# Substitutions in a minibinder against the Decadevirus coat protein

Target, the Decadevirus coat protein: MSAQANITVFDGATTPVSHILVASGVKVLADGTQLALYREMLPGLPTKAQVRVEARQREFPTGVVETRFDVFVPVMESISGQNASGYTAAPKVAYEDRYAIVQYAHPRSTIATRRLAKQIGLNLGNNVTTSVAAVSAGIVDEAAVGLVFPS

Starting design, a 63-residue minibinder: SDEEELYRQYLKASRELKEVVERDMRGELTEKQAYELLDKIFKKYPKAAENYVFVIIVSYRKN

In silico complex, binder last:
């Protein structure tokens, strides 16, 4: 088992900015699902406004292993003014975008077949049209390909 | 052919898996309900479950 560690990723901005998803805990749910939580900790933003990632891994009775990453990006509503008592209105989420990458790997799959599926899926997602080496590192590869989940 | 039937099972399983993930993202399912539905899919399409790795990429905006 490997200890949970922070995740650093860059966005795709013209001047890329590093985003640190702080390791925020792991637990095993009642059904055996492993859950790892990650959240940005930007100063000046309430917790509900922070980007977070929820990683999950579970094995089905058939032996299929689900590895799932959900990315939540909240966008806050613009808030101005004060109520009659002088208090500023509490921050409110206007909407939340959610992006999920989910893999279902059968019990006969190998590291090679799991990496091929993951790499093609991610390359499609990022429109990679040139020859690039397969990635064999990082939390997505460790979990989805190596079946090693943070603890 | 057997190859054509296997591919048909794969397509059906993929479609059903995607629907469950989408329902879960919309908040329509508990974790237990989602797990039970996914387990049924793998039991319904055992050759697809034994022969393919599925990768599903979805997005959802909650207002």
């Amino acid at each position: 088992m490997s200890a949970q560690a922070n995740i650093t990723v860059f966005d795709g901005a013209t001047t890329p900015v590093s985003h640190i998803l702080v390791a925020s805990g792991v637990k095993v749910l009642a059904d055996g699902t492993q859950l790892a939580l990650y959240r940005e900790m930007l100063p000046g933003l309430p917790t509900k406004a922070q980007v977070r990632v929820e990683a999950r891994q579970r094995e089905f009775p058939t032996g299929v292993v689900e590895t799932r990453f959900d990315v939540f990006v909240p966008v806050m509503e613009s808030i101005s003014g004060q109520n009659a008592s002088g208090y500023t209105a509490a921050p409110k989420v206007a909407y939340e975008d959610r992006y999920a990458i989910v893999q279902y790997a059968h019990p006969r799959s190998t590291i090679a077949t799991r990496r091929l599926a993951k790499q093609i899926g991610l390359n499609l997602g990022n429109n990679v049209t040139t020859s690039v080496a397969a990635v064999s590192a990082g939390i997505v590869d460790e979990a989805a390909v190596g079946l090693v989940f943070p603890s | 052919s057997d190859e054509e039937e296997l591919y048909r099972q794969y397509l059906k399983a993929s479609r059903e898996l995607k629907e469950v993930v989408e329902r879960d993202m919309r908040g329509e399912l508990t974790e237990k309900q989602a797990y039970e539905l996914l387990d049924k899919i793998f039991k319904k399409y055992p050759k697809a479950a034994e022969n393919y790795v599925f990768v599903i990429i979805v997005s959802y905006r909650k207002n």

The site lay mainly on the target's β-sheet. A binder strand, F54 to K62, paired with target residues E96 to Y104 through backbone hydrogen bonds, while two binder helices covered the neighbouring surface around target F60 and Y104.

All structures and outcomes were computed rather than measured, each change in binding reflecting how a variant's predicted interface was rated. Each trial was made on, and compared with, the baseline, meaning the best design up to that point. Substitutions always refer to the binder.

## 1. F54M

F54, at the start of the binder strand, packed against target Y104 and formed a backbone hydrogen bond with it. Methionine made the modelled interaction much weaker, and the variant was dropped. Its placement on the target was uncertain, so new contacts could not be assigned. A flexible chain probably substituted poorly for a flat ring against the tyrosine.

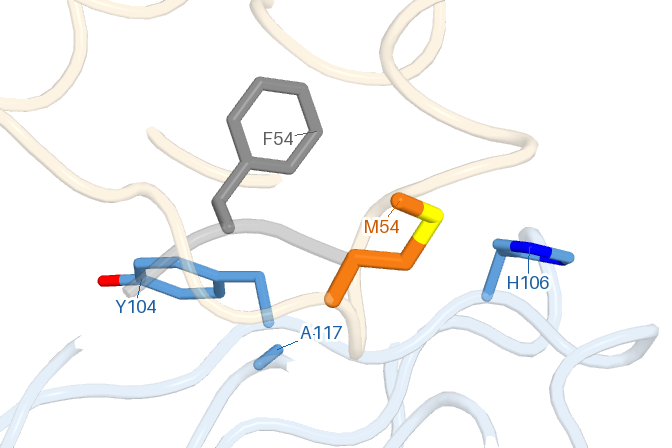
F54M laid onto the baseline pose near target Y104, H106 and A117, with the old side chain gray, the new one orange and target residues blue. Throughout, dashed lines are the polar contacts of just the one model drawn; the description keeps to bonds found in a majority of the models.

## 2. R61F

Near the strand's other end, R61 rested on target Y95 and made a salt bridge with D97. The modelled interaction weakened sharply with phenylalanine, leaving no dependable binding geometry and the baseline unchanged. A rigid, nonpolar ring may have been ill suited beside the target's acidic E96 and D97.

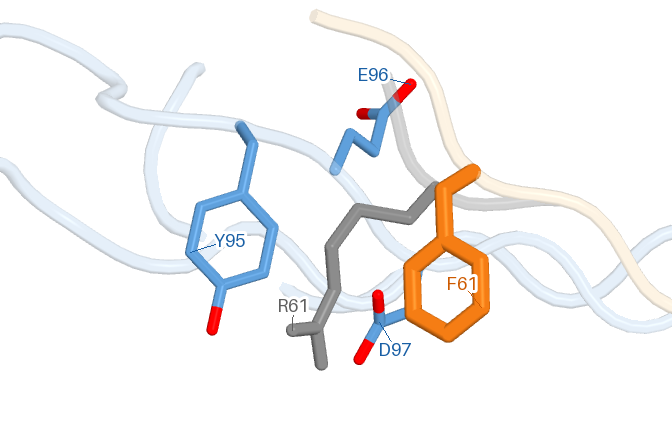
R61F with target Y95, E96 and D97.

## 3. M25I

M25, in the first helix, lay against target R98, Y99 and A100 and hydrogen-bonded to R98 through its backbone. Isoleucine left the modelled interaction about as strong as before and was not adopted. The hydrogen bond survived, but the packing did not, and binder Y35 lost a hydrogen bond to the backbone of target E59. New contacts from binder V21, E50 and V53 to target Y104, R108 and R114, respectively, may have offset these losses.

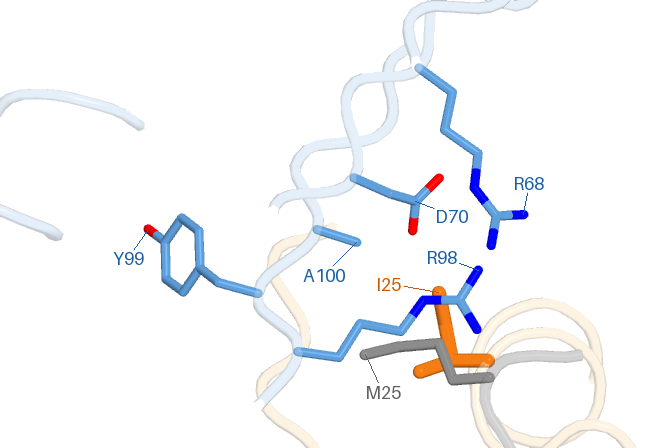
M25I with target R68, R98, Y99 and A100.

## 4. D39E

D39, in the second helix, sat against target F60 and P61. Lengthening it to glutamate greatly weakened the modelled interaction, and aspartate was retained. The complex could not be predicted reliably. Since the charge was unchanged, the extra methylene may have been hard to accommodate against this nonpolar patch.

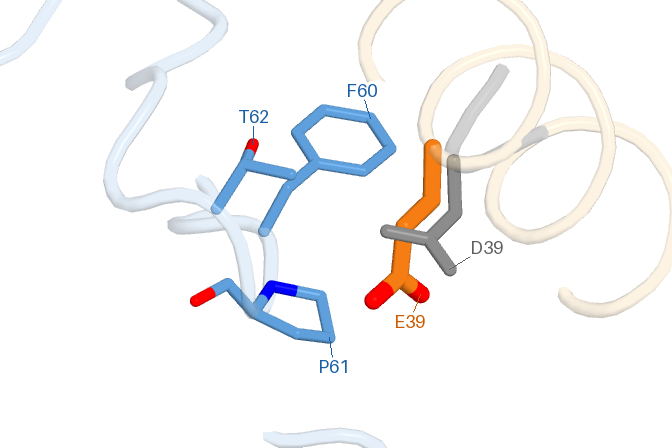
D39E laid onto the baseline pose beside target F60, P61 and T62.

## 5. F54N

This trial put asparagine in place of the ring that packed on target Y104. The modelled interaction became far weaker, so F54 stayed. As with methionine, no trustworthy arrangement emerged. A small polar amide would cover little of the tyrosine, consistent with a need for an aromatic surface here.

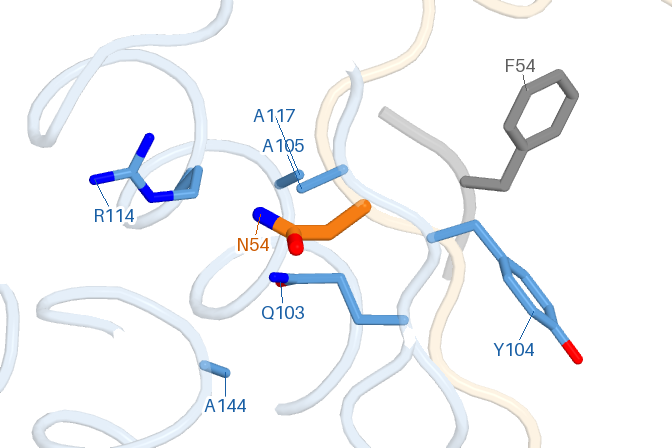
F54N laid onto the baseline pose near target Q103, Y104, A105 and A117.

## 6. E31L + F54L

E31, in the second helix, formed a salt bridge with target R56 but also lay near the like-charged D31 of the target; F54 packed on Y104. Changing both to leucine left a much weaker modelled interaction, and neither was kept. Docking was too uncertain to interpret. Loss of the ring was a plausible cause given trials 1 and 5, although the effect of removing E31's charge could not be separated from it.

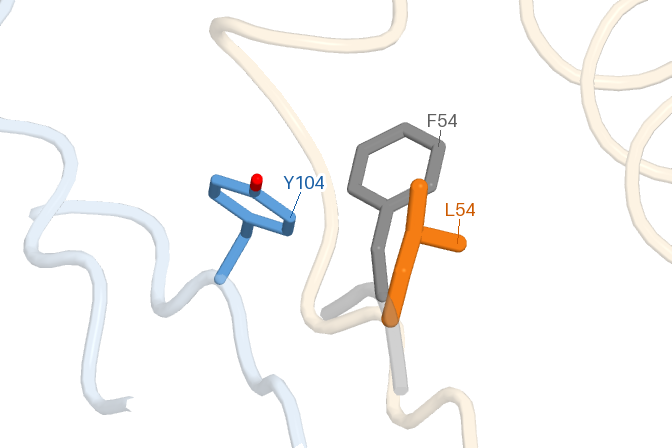
F54L with target Y104.

## 7. R61N

Asparagine replaced the arginine that contacted target Y95 and paired with D97. The modelled interaction grew stronger, and R61N entered the baseline. N61 only grazed D97, while binder V21 gained packing on target Y104 and binder V58 on A100. Binder E31 lost its salt bridge to R56, and binder Y35 and K62 lost their hydrogen bonds to E59 and E96.

The contacts did not clearly explain the gain, though a small polar residue may have let the binder settle differently. The D97 salt bridge appeared dispensable, so its loss alone was unlikely to account for trial 2.

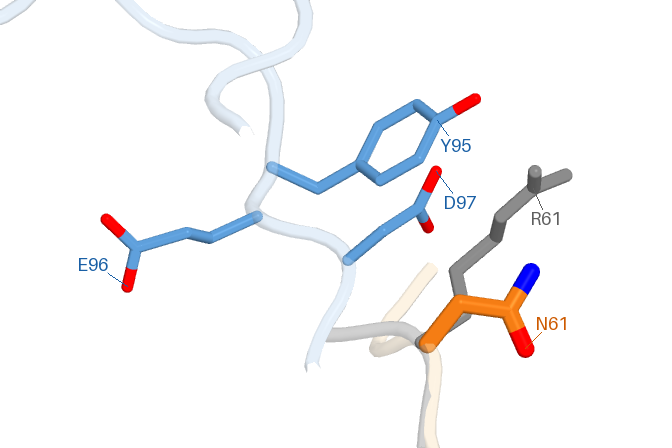
R61N with target Y95, E96 and D97.

## 8. V53I

V53, in the loop before the strand, fitted between target Q103 and A105 on the sheet and R114 and A117 on a helix. With isoleucine the modelled interaction was far weaker, and valine remained. I53 kept those neighbours and added S109 and T113, and binder I57 reached target G121, but the V21 and V58 packing gained in trial 7 disappeared. The extra carbon may have wedged the binder away from its earlier fit despite touching more of the target.

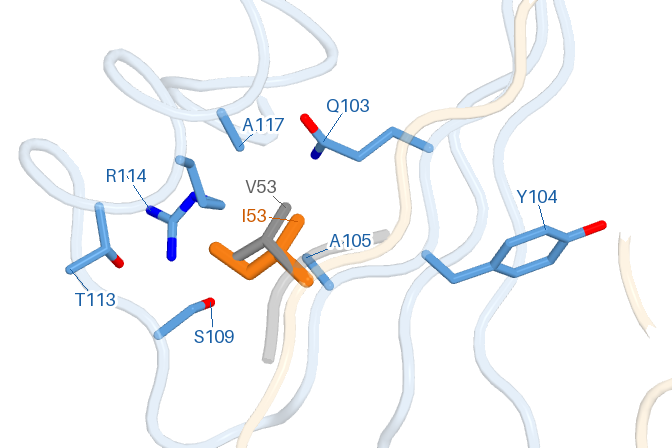
V53I among target Q103, A105, S109, T113, R114 and A117.

## 9. M25V

Valine was tried in place of the methionine that spanned target R98, Y99 and A100 and hydrogen-bonded to R98. This strengthened the modelled interaction, and the baseline now carried M25V + R61N. V25 packed only on R98, without the hydrogen bond. Binder K62 gained contact with target Y95, while binder V58 lost its packing on A100. Methionine's reach was evidently unnecessary; because isoleucine had been neutral on the earlier baseline, compactness seemed a likelier explanation than branching alone.

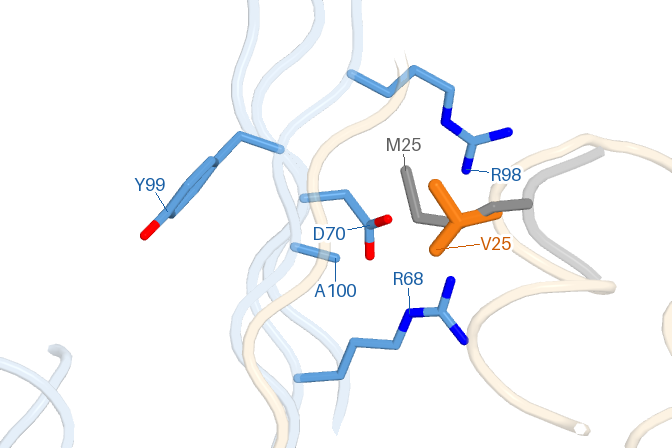
M25V with target R68, R98, Y99 and A100.

## 10. V25M + A49P

V25 rested on target R98, and A49, in the loop before the strand, made only marginal contact with target V64 and H106. Together the substitutions weakened the modelled interaction, and the baseline stood. M25 regained the R98 hydrogen bond and touched A100, as did binder V58, while P49 packed on V64. Undoing trial 9 could have explained the decline, but proline's share was not isolated.

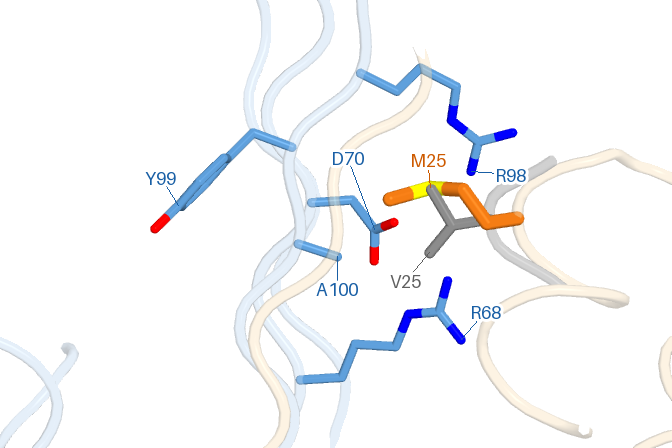
V25M with target R68, R98, Y99 and A100.

## 11. Y35D + V53F

Y35, in the second helix, packed on target F60, and V53 occupied the space among Q103, A105, R114 and A117. A large drop in the strength of the modelled interaction followed, and both substitutions were discarded. The variant had no well-defined position on the target. Aspartate would replace an aromatic contact with a charge, and phenylalanine might crowd a site where even isoleucine had fared poorly; either or both could have been responsible.

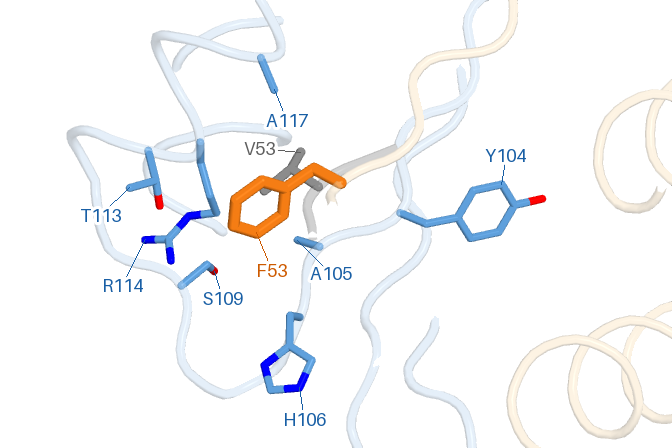
V53F among target Y104, A105, T113, R114 and A117.

## 12. L17F + F42Y

L17, in the first helix, touched target Y104, while F42, in the second, lay against F60, T62, V64 and Y104. The modelled interaction was much weaker for the pair, which was not carried forward. No credible complex was obtained. Both substitutions added bulk around Y104, and one introduced a hydroxyl into largely nonpolar surroundings, but their individual effects remained unknown.

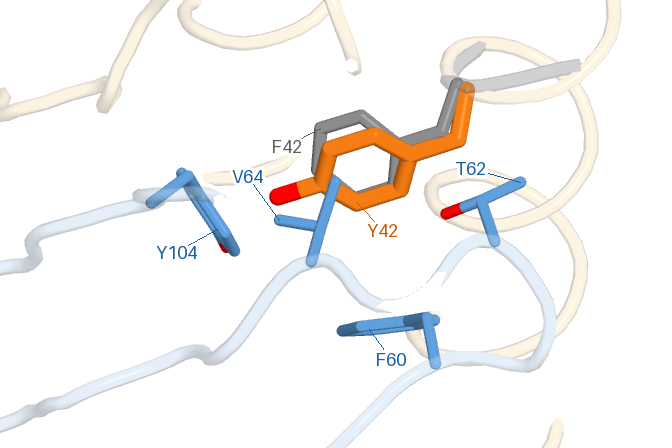
F42Y laid onto the baseline pose among target F60, T62, V64 and Y104.

## 13. A49P + N61R

A49 lay at the fringe of target V64 and H106, and N61 now rested on D97. Introducing proline and restoring arginine produced a stronger modelled interaction, giving a baseline with M25V + A49P. P49 packed on V64 and formed a backbone hydrogen bond with H106, while R61 recovered its Y95 contact and D97 salt bridge. Binder K62 traded its Y95 contact for the backbone bond to E96, and binder V21 and V53 reached target V102 and T113, respectively.

Proline may have stiffened the loop while arginine secured the strand's far end. Neither could be credited alone, and trials 7 and 10 suggested that their value depended on the rest of the sequence.

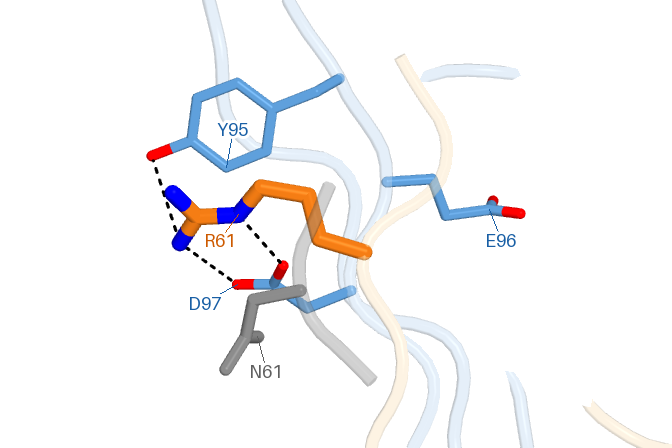
N61R with target Y95, E96 and D97.

## 14. I56V

I56, within the strand, paired with the backbone of target V102 and packed on Y104. Shortening it by one carbon made the modelled interaction far weaker, so isoleucine was kept. V56 preserved the backbone bond but no longer reached Y104, and binder P49 and V53 lost their contacts with V64 and T113, respectively. The missing carbon probably left a gap beside the tyrosine and loosened the nearby loop.

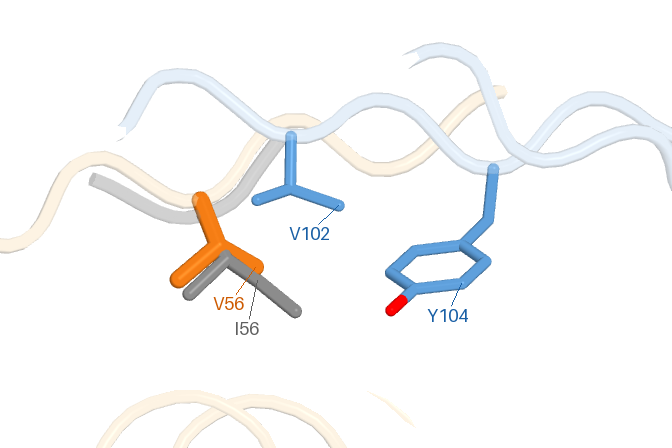
I56V with target V102 and Y104.

## 15. I57M

I57, on the opposite face of the strand, packed on target Y99 and I101. The modelled interaction was essentially unchanged by methionine, and the baseline kept I57. M57 maintained both contacts and extended to G121 and L122 on the target helix. There seemed to be room for a longer nonpolar chain, though its flexibility may have cancelled any benefit.

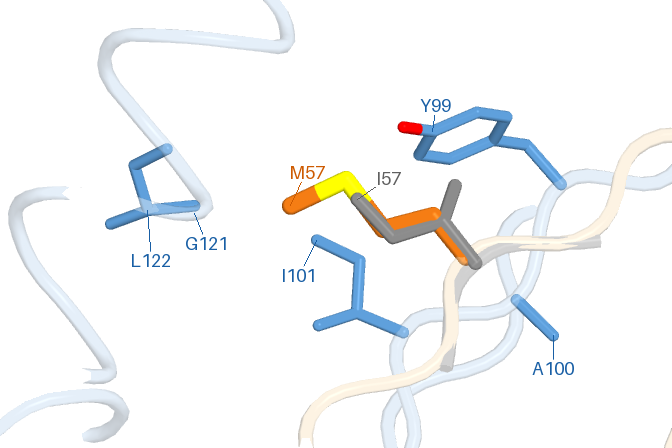
I57M with target Y99, I101, G121 and L122.

## 16. E50Q + K62A

E50, in the loop, contacted target H106 and formed a salt bridge with R108; K62 paired with the backbone of E96. Removing both charges weakened the modelled interaction greatly, and the baseline was retained. Q50 still touched H106 and made a backbone hydrogen bond to it but lost R108, whereas A62 kept the E96 bond. Binder V55 gained contact with Q103, while binder V53 lost T113 and binder I57 lost I101. The broken salt bridge was a plausible cause, although K62A could also have contributed.

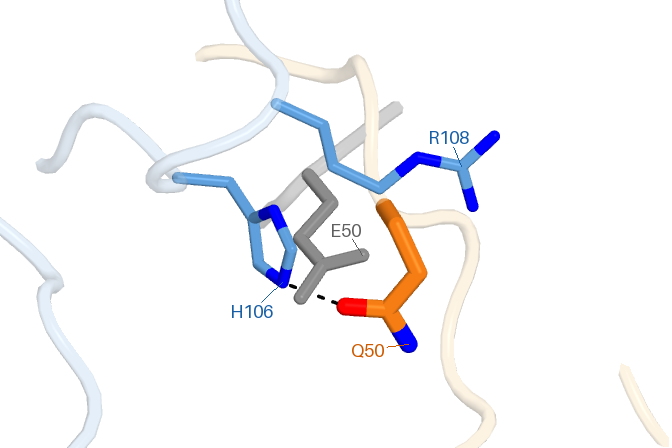
E50Q with target H106 and R108.

## What this target wants from a binder

The best design came from trial 13. It differed from the start by M25V + A49P, and its modelled interaction was far stronger, with a confidently predicted interface.

Final design: SDEEELYRQYLKASRELKEVVERDVRGELTEKQAYELLDKIFKKYPKAPENYVFVIIVSYRKN

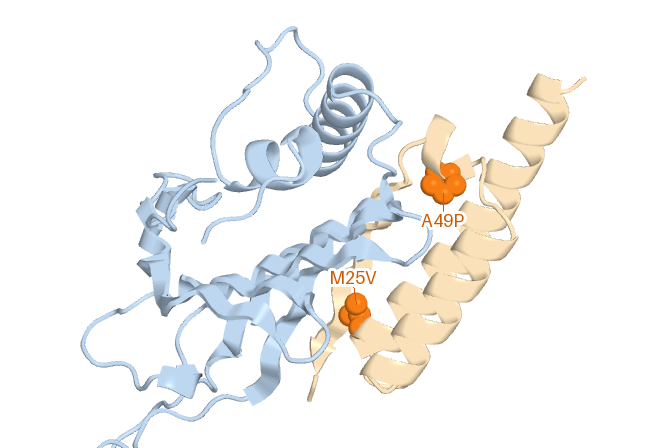
The final complex, with the target pale blue, the binder pale orange and the side chains that differ from the start as orange spheres.

The predictions favored a binder strand paired with target E96 to Y104, together with close nonpolar packing around Y104. That meant an aromatic ring at binder position 54 and isoleucine's full reach at 56. Binder L17, V21, Y35, L38 and F42 completed the cover over target Y104 and F60, though none was varied alone.

Compact side chains were favored elsewhere on the binder: valine at 25 and 53, and aspartate at 39. Position 57 accepted either isoleucine or methionine. At 61, polar asparagine or arginine served depending on context, with arginine succeeding alongside proline at 49. An acid at 50, facing target R108, appeared worth preserving, on the evidence of a paired substitution.

The changes to avoid, by these predictions, were removing the ring at 54, shortening 56, enlarging 39 or 53, and placing phenylalanine at 61. Additional contacts alone did not ensure a stronger modelled interaction.